Reshaping a nanobody against a Methylomonas cytoplasmic protein

The target is a cytoplasmic protein from Methylomonas, possibly a single domain of it: MKPEDLQKLVTLPMPYGKYKGRVIADLPSHYLNWFAREGFPGGELGRLLALMQEMDHNGLKPLLDPLRQAKLFK

The starting nanobody, numbered sequentially along its chain: QVQLVESGGGLVQAGGSLRLSCAASGFTEDIFIMAWYRQAPGKEREWVAAILTVFDITRYADSVKGRFTISRDNAKNTVYLQMNSLKPEDTAVYYCNVFAMGSDGNYKRYWGQGTQVTVSA

Here is the predicted structure of the unmutated complex.
Amino acid sequence: MKPEDLQKLVTLPMPYGKYKGRVIADLPSHYLNWFAREGFPGGELGRLLALMQEMDHNGLKPLLDPLRQAKLFK
Amino acid sequence: QVQLVESGGGLVQAGGSLRLSCAASGFTEDIFIMAWYRQAPGKEREWVAAILTVFDITRYADSVKGRFTISRDNAKNTVYLQMNSLKPEDTAVYYCNVFAMGSDGNYKRYWGQGTQVTVSA
Repeated sequence: MKPEDLQKLVTLPMPYGKYKGRVIADLPSHYLNWFAREGFPGGELGRLLALMQEMDHNGLKPLLDPLRQAKLFK
Repeated sequence: QVQLVESGGGLVQAGGSLRLSCAASGFTEDIFIMAWYRQAPGKEREWVAAILTVFDITRYADSVKGRFTISRDNAKNTVYLQMNSLKPEDTAVYYCNVFAMGSDGNYKRYWGQGTQVTVSA
């Protein structure tokens, strides 16, 4: 199980590209949609981008707000 | 095989209450997010409420805050929507939605067939 993936969306920065350094959960919708059209990268980064795109596309982004404000993995 | 089965819809007068249920079965991995959406005739589907199963964090659309409550039963993989103080504007088909990891390791979204809620003036 990957419960840590939700926390990673709000903590991990984009490692390259136009929005390098921006936390994945703060990437603009158009950038996430570009990956959905052109293909997500392999590995963990691609999995997290796909998750973020799905949440953003379906209006679920507000579920991440408490995770930004609290350390839920102690 | 994955299945989502909604129940609890119906006709109710304004000010009344309904409780929707969605039983999820066939998942081999833990469910991450369980949610309710609704779609009124001629309108786009809109998010209503969701729960993050890892921490039981809940969020609601502004239009239903204080009136609707999402909850779940871990033992049965069932999510509920308690709808109180119903208004005619709440009339819609309500869809259960589950976000989970599929057998191929990718996140997948699953939808139920919907249940009709009609709130008369």

All structures here are predicted, and every verdict on binding is computed from their interfaces rather than measured.

What does histidine in place of the binder's Tyr107 do? Predicted binding is weaker, so the starting design remains the current lead. This CDR3 tyrosine lies against the target's Arg47 and Leu51 and hydrogen-bonds to its Asp5. The shorter histidine may be unable to keep those contacts in this setting, but the mutant's position is too uncertain to tell.

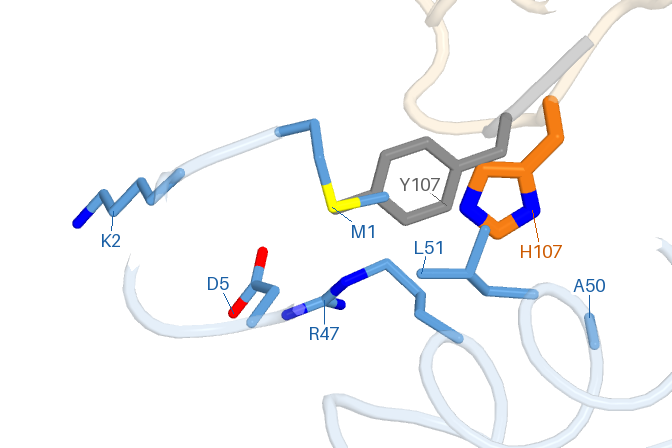
Histidine in place of Tyr107 near target Asp5, Arg47 and Leu51, with the old side chain gray, the new one orange and target residues blue. Dashes in these pictures mark polar contacts in a single prediction; some don't hold up in repeat predictions, and the text doesn't count them.

What about tyrosine in place of the binder's Phe32, with glycine in place of Phe99? Predicted affinity is essentially unchanged, and neither swap is kept. Glycine gives up the CDR3 ring's contacts with target Leu51 and Glu54. In CDR1, however, Tyr32 keeps target Met1 and also reaches Leu51, while the binder's Val54 picks up target Leu6. The gains may offset the loss.

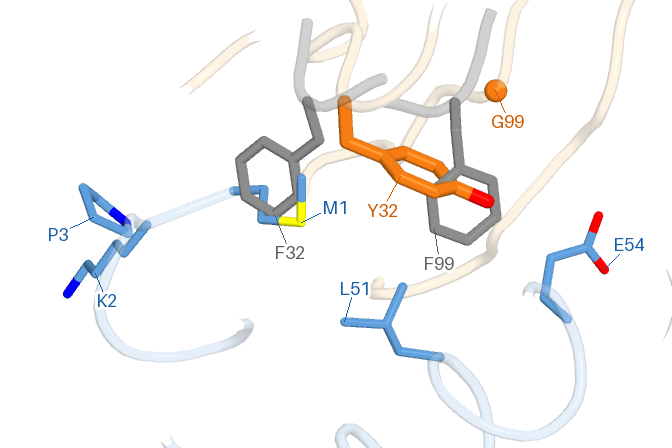
Tyrosine in place of Phe32 and glycine in place of Phe99, with target Met1, Leu51 and Glu54.

How does the binder fare with aspartate in place of Glu29, glutamate in place of Asp30 and phenylalanine in place of Met101? It outperforms the current lead in silico and replaces it. The CDR1 acids hardly meet the target before or after. In CDR3, Met101 only grazes target Lys2, whereas Phe101 covers Met1, Lys2 and Pro3. That broad ring is the likeliest contributor, though it is not tested alone. The binder's Phe99 also gains target Leu60, its Phe32 leaves Met1, and its Tyr107 trades the bond to target Asp5 for one to the backbone of target Ala50.

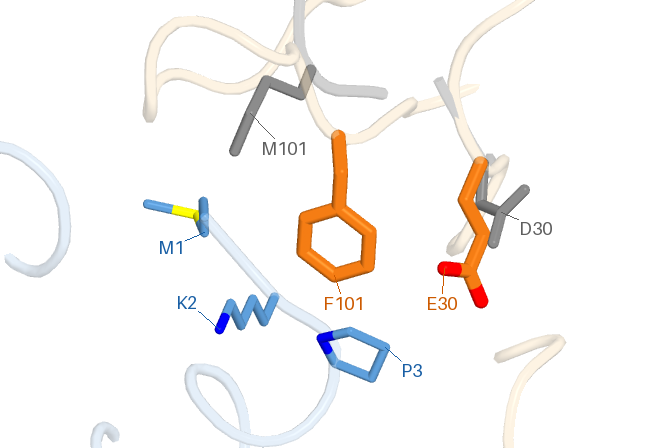
Phenylalanine in place of Met101 and glutamate in place of Asp30, beside target Met1, Lys2 and Pro3.

What follows from valine in place of the binder's Ala50, serine in place of Ile57 and tryptophan in place of Tyr107? The mutant ranks far worse and is dropped, with no dependable placement on the target. In the current lead, CDR2's Ala50 meets target Leu63 and Ile57 meets Pro66 and Leu67, while Tyr107 rests on target Ala50, Leu51 and Glu54. Valine and tryptophan could crowd their sites, and serine offers little to a nonpolar patch.

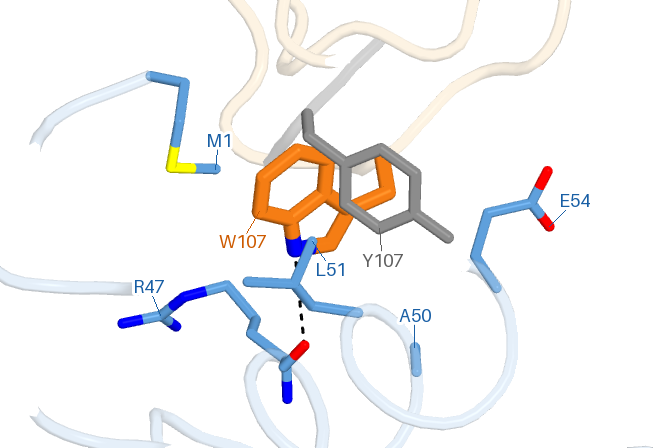
Tryptophan in place of Tyr107, near target Ala50, Leu51 and Glu54.

And alanine in place of the binder's Ile51, histidine in place of Phe99 and lysine in place of Arg109? Together they are predicted to impair binding severely and are discarded. Ile51 only brushes target Leu63, but Phe99 contacts Leu51, Glu54 and Leu60, and Arg109 forms a salt bridge with Glu54 and a hydrogen bond to Asn58. Histidine may suit the leucines poorly, or losing Ile51 may loosen the nanobody's core. The modelled complex is too uncertain to decide.

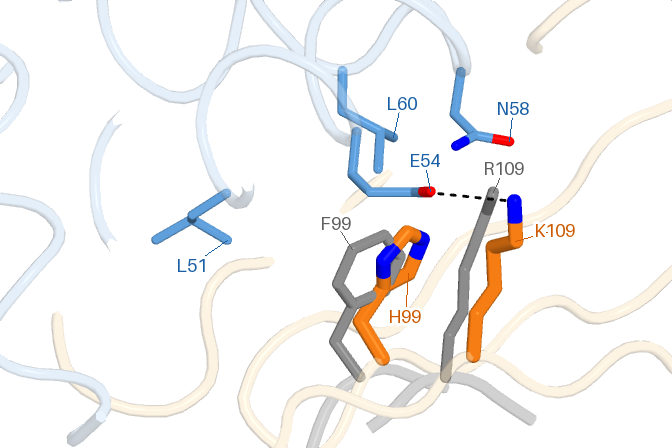
Histidine in place of Phe99 and lysine in place of Arg109, with target Leu51, Glu54, Asn58 and Leu60.

What is the effect of proline in place of the binder's Phe55? Predicted affinity is much lower, and the current lead stands. This CDR2 ring nestles among target Leu67, Leu72 and Phe73, and with proline no clear binding arrangement emerges. Proline has less nonpolar reach and restricts the backbone, so it may both vacate the patch and distort the loop.

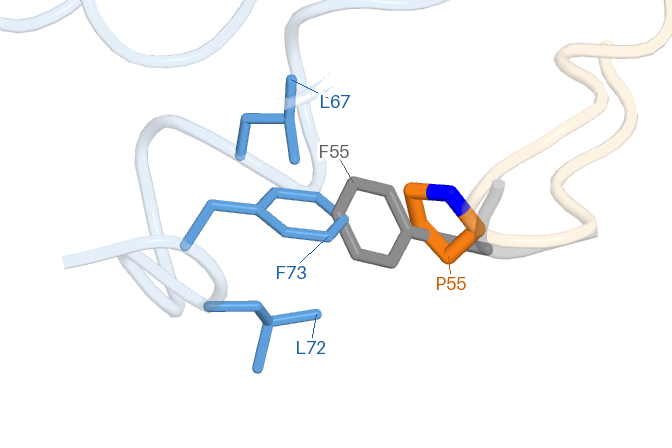
Proline in place of Phe55, beside target Leu67, Leu72 and Phe73.

What does histidine in place of Tyr107 do in the binder that now carries Phe101? This time predicted binding is stronger, and the mutant becomes the current lead. Histidine keeps the contacts with target Ala50, Leu51 and Glu54 but loses the backbone hydrogen bond, so the contacts alone do not explain the gain. Since the same swap ranks worse in the starting design, its value seems to depend on the surrounding residues.

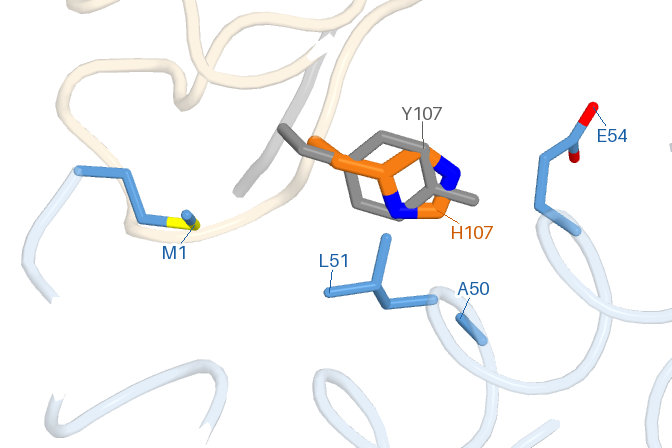
Histidine in place of Tyr107, with target Ala50, Leu51 and Glu54.

How does the binder respond to aspartate in place of Phe32, tryptophan in place of Phe55, lysine in place of Arg59 and lysine in place of Asp104? It underperforms badly in silico and is set aside, its docking unresolved. Phe32 now touches target Leu51, an unpromising neighbor for a charge. Phe55 meets target Leu67 and Phe73, where tryptophan may be too bulky. Arg59 lies along target Pro62, Leu63 and Pro66, bonding to Pro62's backbone, while Asp104 merely skims target Arg47. No one swap can be blamed.

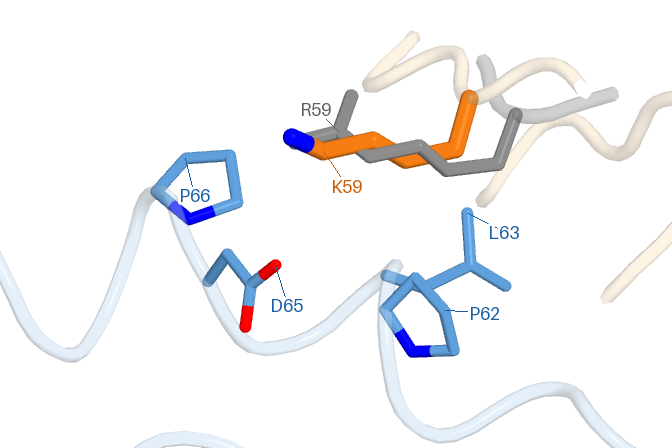
Lysine in place of Arg59, near target Pro62, Leu63 and Pro66.

What comes of glutamate in place of the binder's Ile33 and proline in place of Arg109? Predicted binding is far weaker, with no trustworthy complex, and neither is kept. Ile33, in CDR1, sits against target Met55, Leu60 and Leu63, where burying a charge would probably be costly. Proline cannot reproduce arginine's bonds to target Glu54 and Asn58, and it may also bend CDR3.

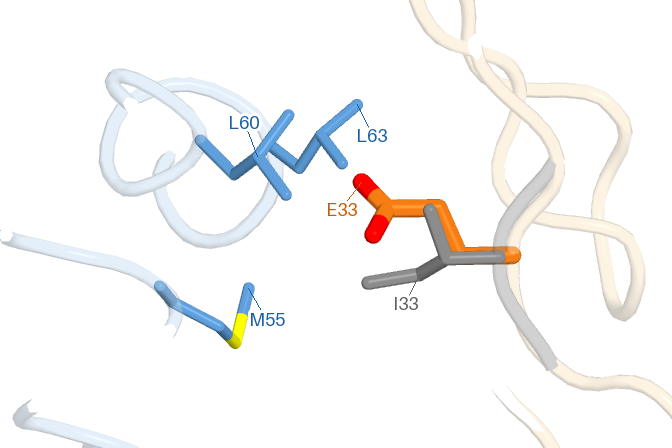
Glutamate in place of Ile33, laid onto the earlier design's pose beside target Met55, Leu60 and Leu63.

What about phenylalanine in place of the binder's Glu30 and isoleucine in place of Phe55? The mutant ranks worse and is not adopted. Glu30 has no lasting contact, and Phe30 only brushes target Met1. Ile55 just grazes target Leu67 and loses Phe73. Isoleucine is hydrophobic, but its branch next to the backbone may be the wrong shape for this patch.

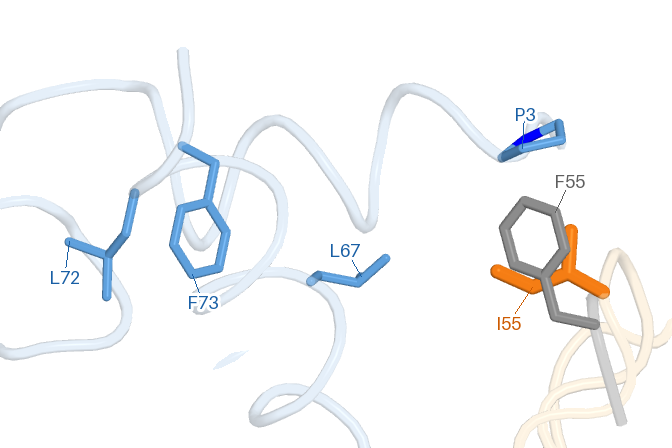
Isoleucine in place of Phe55, near target Leu67, Leu72 and Phe73.

How do tyrosine in place of the binder's Phe55 and serine in place of Arg109 fare? They are predicted to improve binding, giving a new current lead. Tyrosine preserves the ring's contacts with target Leu67 and Phe73. Serine gives up the salt bridge to target Glu54 and the bond to Asn58, but hydrogen-bonds to Glu54. The binder's Leu52 shifts from target Leu6 to Leu63. The source of the gain is unclear, but the salt bridge appears dispensable.

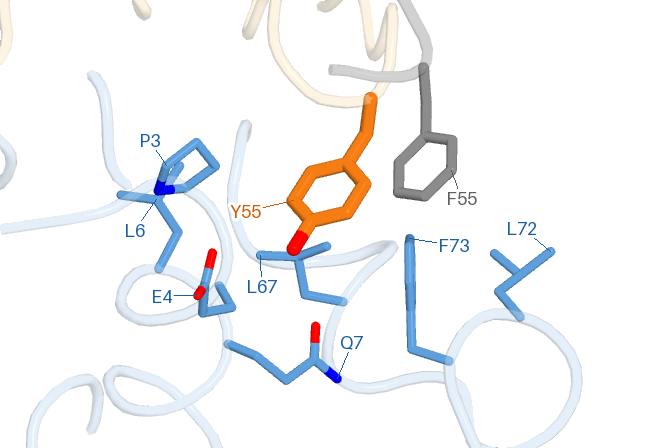
Tyrosine in place of Phe55, with target Leu6, Leu67 and Phe73.

What happens with phenylalanine in place of the binder's Ile33, isoleucine in place of Val54, isoleucine in place of Phe101 and tyrosine in place of Ser109? Predicted affinity is far lower, and all are dropped. Ile33 fits against target Met55, Leu60 and Leu63, Val54 against Pro3 and Leu6, and Ser109 bonds to Glu54, so larger residues could crowd each site. Isoleucine may also fail to match Phe101's spread over target Met1, Lys2, Pro3 and Leu6. The mutant cannot be placed reliably enough to check.

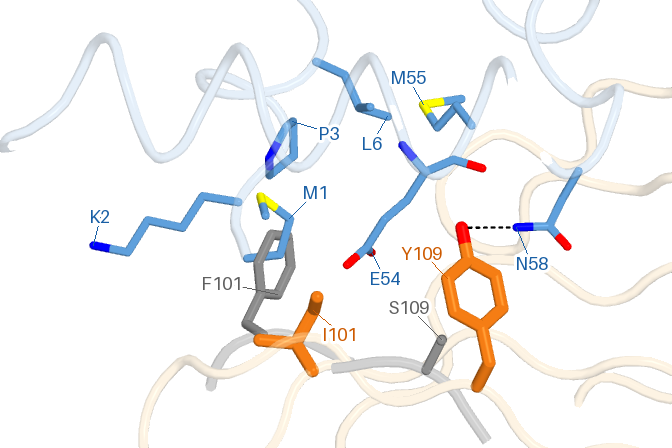
Isoleucine in place of Phe101 and tyrosine in place of Ser109, with target Met1, Pro3, Glu54 and Asn58.

And isoleucine in place of the binder's Thr58, tyrosine in place of Phe99, valine in place of Ala100 and glycine in place of Asn106? This mutant ranks better and takes over as the current lead. Tyr99 retains target Leu51, Glu54 and Leu60 and adds a hydrogen bond to Asn58, a plausible benefit of a hydroxyl at a nonpolar patch's edge. Binder positions 58 and 100 make no persistent target contact either way. Gly106 loosens asparagine's contact with target Arg47, while the framework's Trp47 gains target Leu60. Credit belongs to the set.

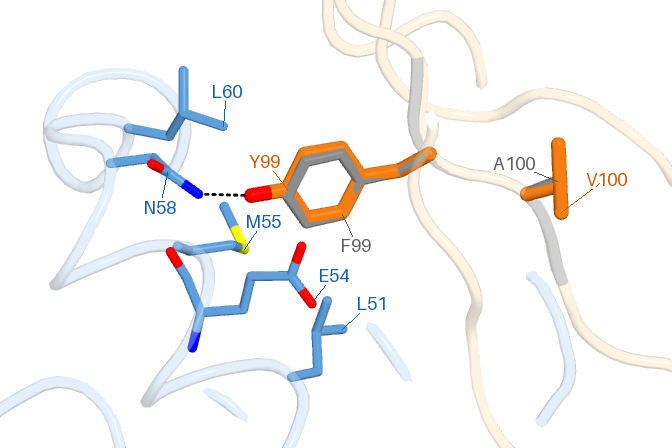
Tyrosine in place of Phe99 and valine in place of Ala100, with target Leu51, Glu54, Asn58 and Leu60.

What do threonine in place of the binder's Ile57, tyrosine in place of Arg59 and asparagine in place of Phe101 bring? Predicted binding is much weaker, no firm arrangement is found, and the current lead stays. Ile57 and Arg59 together cover target Pro62, Leu63, Pro66 and Leu67, while Phe101 covers the start of the target's chain. Threonine and asparagine offer less nonpolar surface, and a rigid tyrosine may not follow arginine's path.

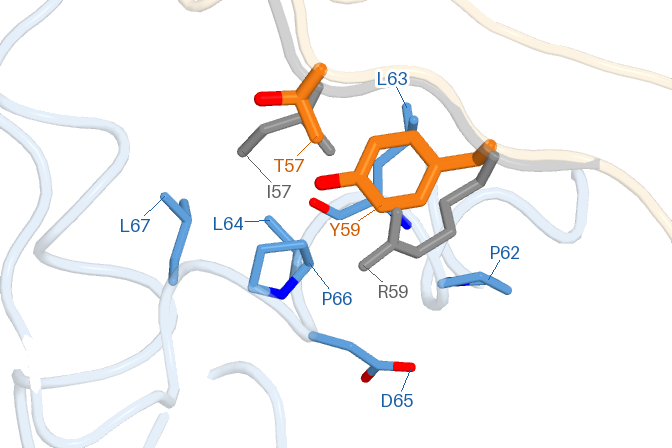
Tyrosine in place of Arg59 and threonine in place of Ile57, laid onto the earlier design's pose near target Pro62, Leu63, Pro66 and Leu67.

What about threonine in place of the binder's Ala50, lysine in place of Ile51, isoleucine in place of Arg59 and phenylalanine in place of Gly105? The mutant underperforms heavily in silico and is discarded, its orientation in doubt. The CDR2 swaps all alter residues around target Leu63, and lysine may put a charge in the nanobody's core. Gly105 hydrogen-bonds through its backbone to target Met1 and Arg47, a close approach that a large side chain could obstruct.

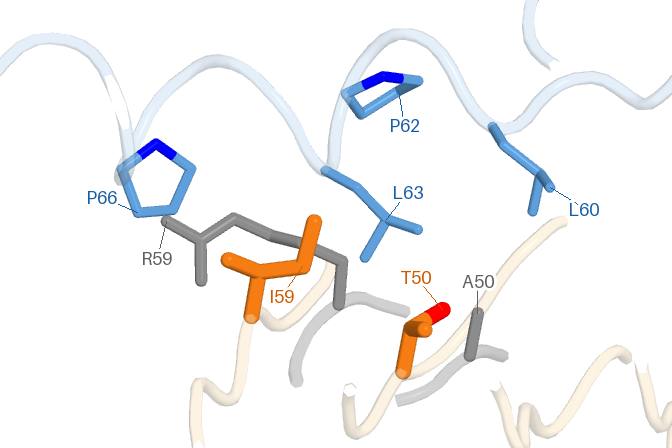
Isoleucine in place of Arg59 and threonine in place of Ala50, near target Pro62, Leu63 and Pro66.

How does the binder do with leucine in place of Tyr55 and tryptophan in place of Gly106? Predicted affinity is higher, and both swaps are kept. Glycine only skims target Met1 and Arg47, whereas tryptophan spreads across Phe40, Gly46, Arg47 and Ala50. Leu55 contacts target Leu72 and Phe73 instead of tyrosine's Leu6 and Leu67. The binder's Phe101 gains target Leu51 and its Leu52 returns from Leu63 to Leu6, while Ile33 loses target Leu60 and Val54 loses Leu6. Tryptophan's added surface is an appealing explanation, but the swaps are not separated.

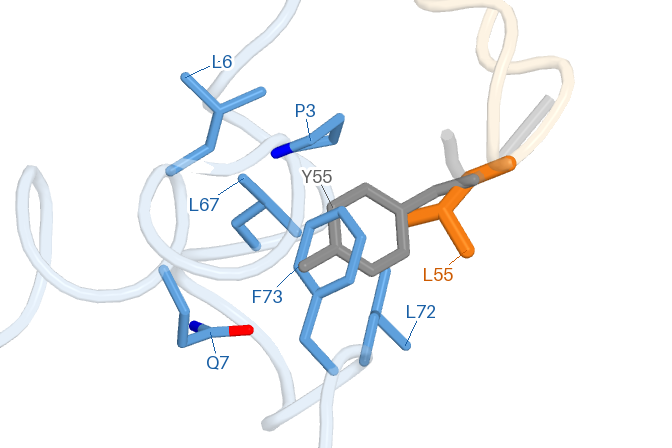
Leucine in place of Tyr55, with target Leu6, Leu67, Leu72 and Phe73.

That mutant is the best overall, ranking far better than the start with a confidently predicted interface: QVQLVESGGGLVQAGGSLRLSCAASGFTDEIFIMAWYRQAPGKEREWVAAILTVLDIIRYADSVKGRFTISRDNAKNTVYLQMNSLKPEDTAVYYCNVYVFGSDGWHKSYWGQGTQVTVSA

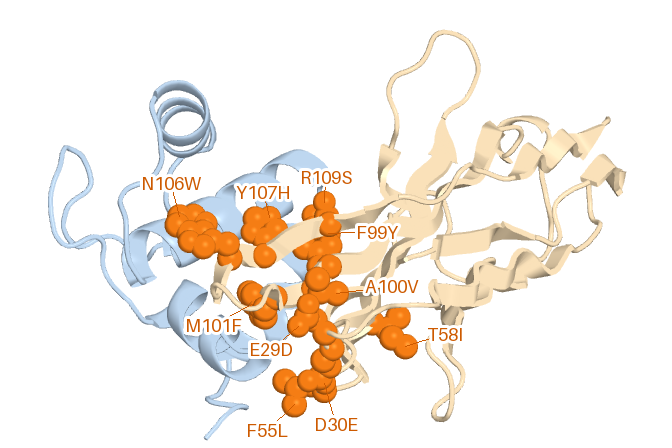
The whole final complex, with the target pale blue, the binder pale orange and side chains that differ from the start as orange spheres.

So what does this target want from a binder? The predictions favor broad nonpolar coverage with a few polar contacts. In the binder's CDR3, they favor rings: Phe101 over target Met1, Lys2, Pro3 and Leu51, Trp106 beside Phe40 and Arg47, and Tyr99 across Leu51, Glu54 and Leu60. The binder's His107 and Ser109 hydrogen-bond to target Glu54 without needing arginine, though histidine helps only in the altered setting. Its Gly105 bonds to the backbone of target Met1, and its framework Tyr37 to that of target Asn58.

Elsewhere, the favored designs keep the binder's Phe32 near target Leu51, compact Ile33 and Ala50 against target Leu63, Leu52 and Val54 by target Leu6 and Pro3, and Trp47, Ile57 and Arg59 along the target stretch from Leu60 to Pro66. Binder position 55 accepts phenylalanine, tyrosine or leucine near target Phe73.

The predictions disfavor proline at binder position 55. Less certainly, since these swaps come in groups, they disfavor isoleucine or tryptophan there, charges at 32 or 33, extra bulk at 33, 50 or 105, and replacing Ile51, Ile57, Arg59 or Phe101.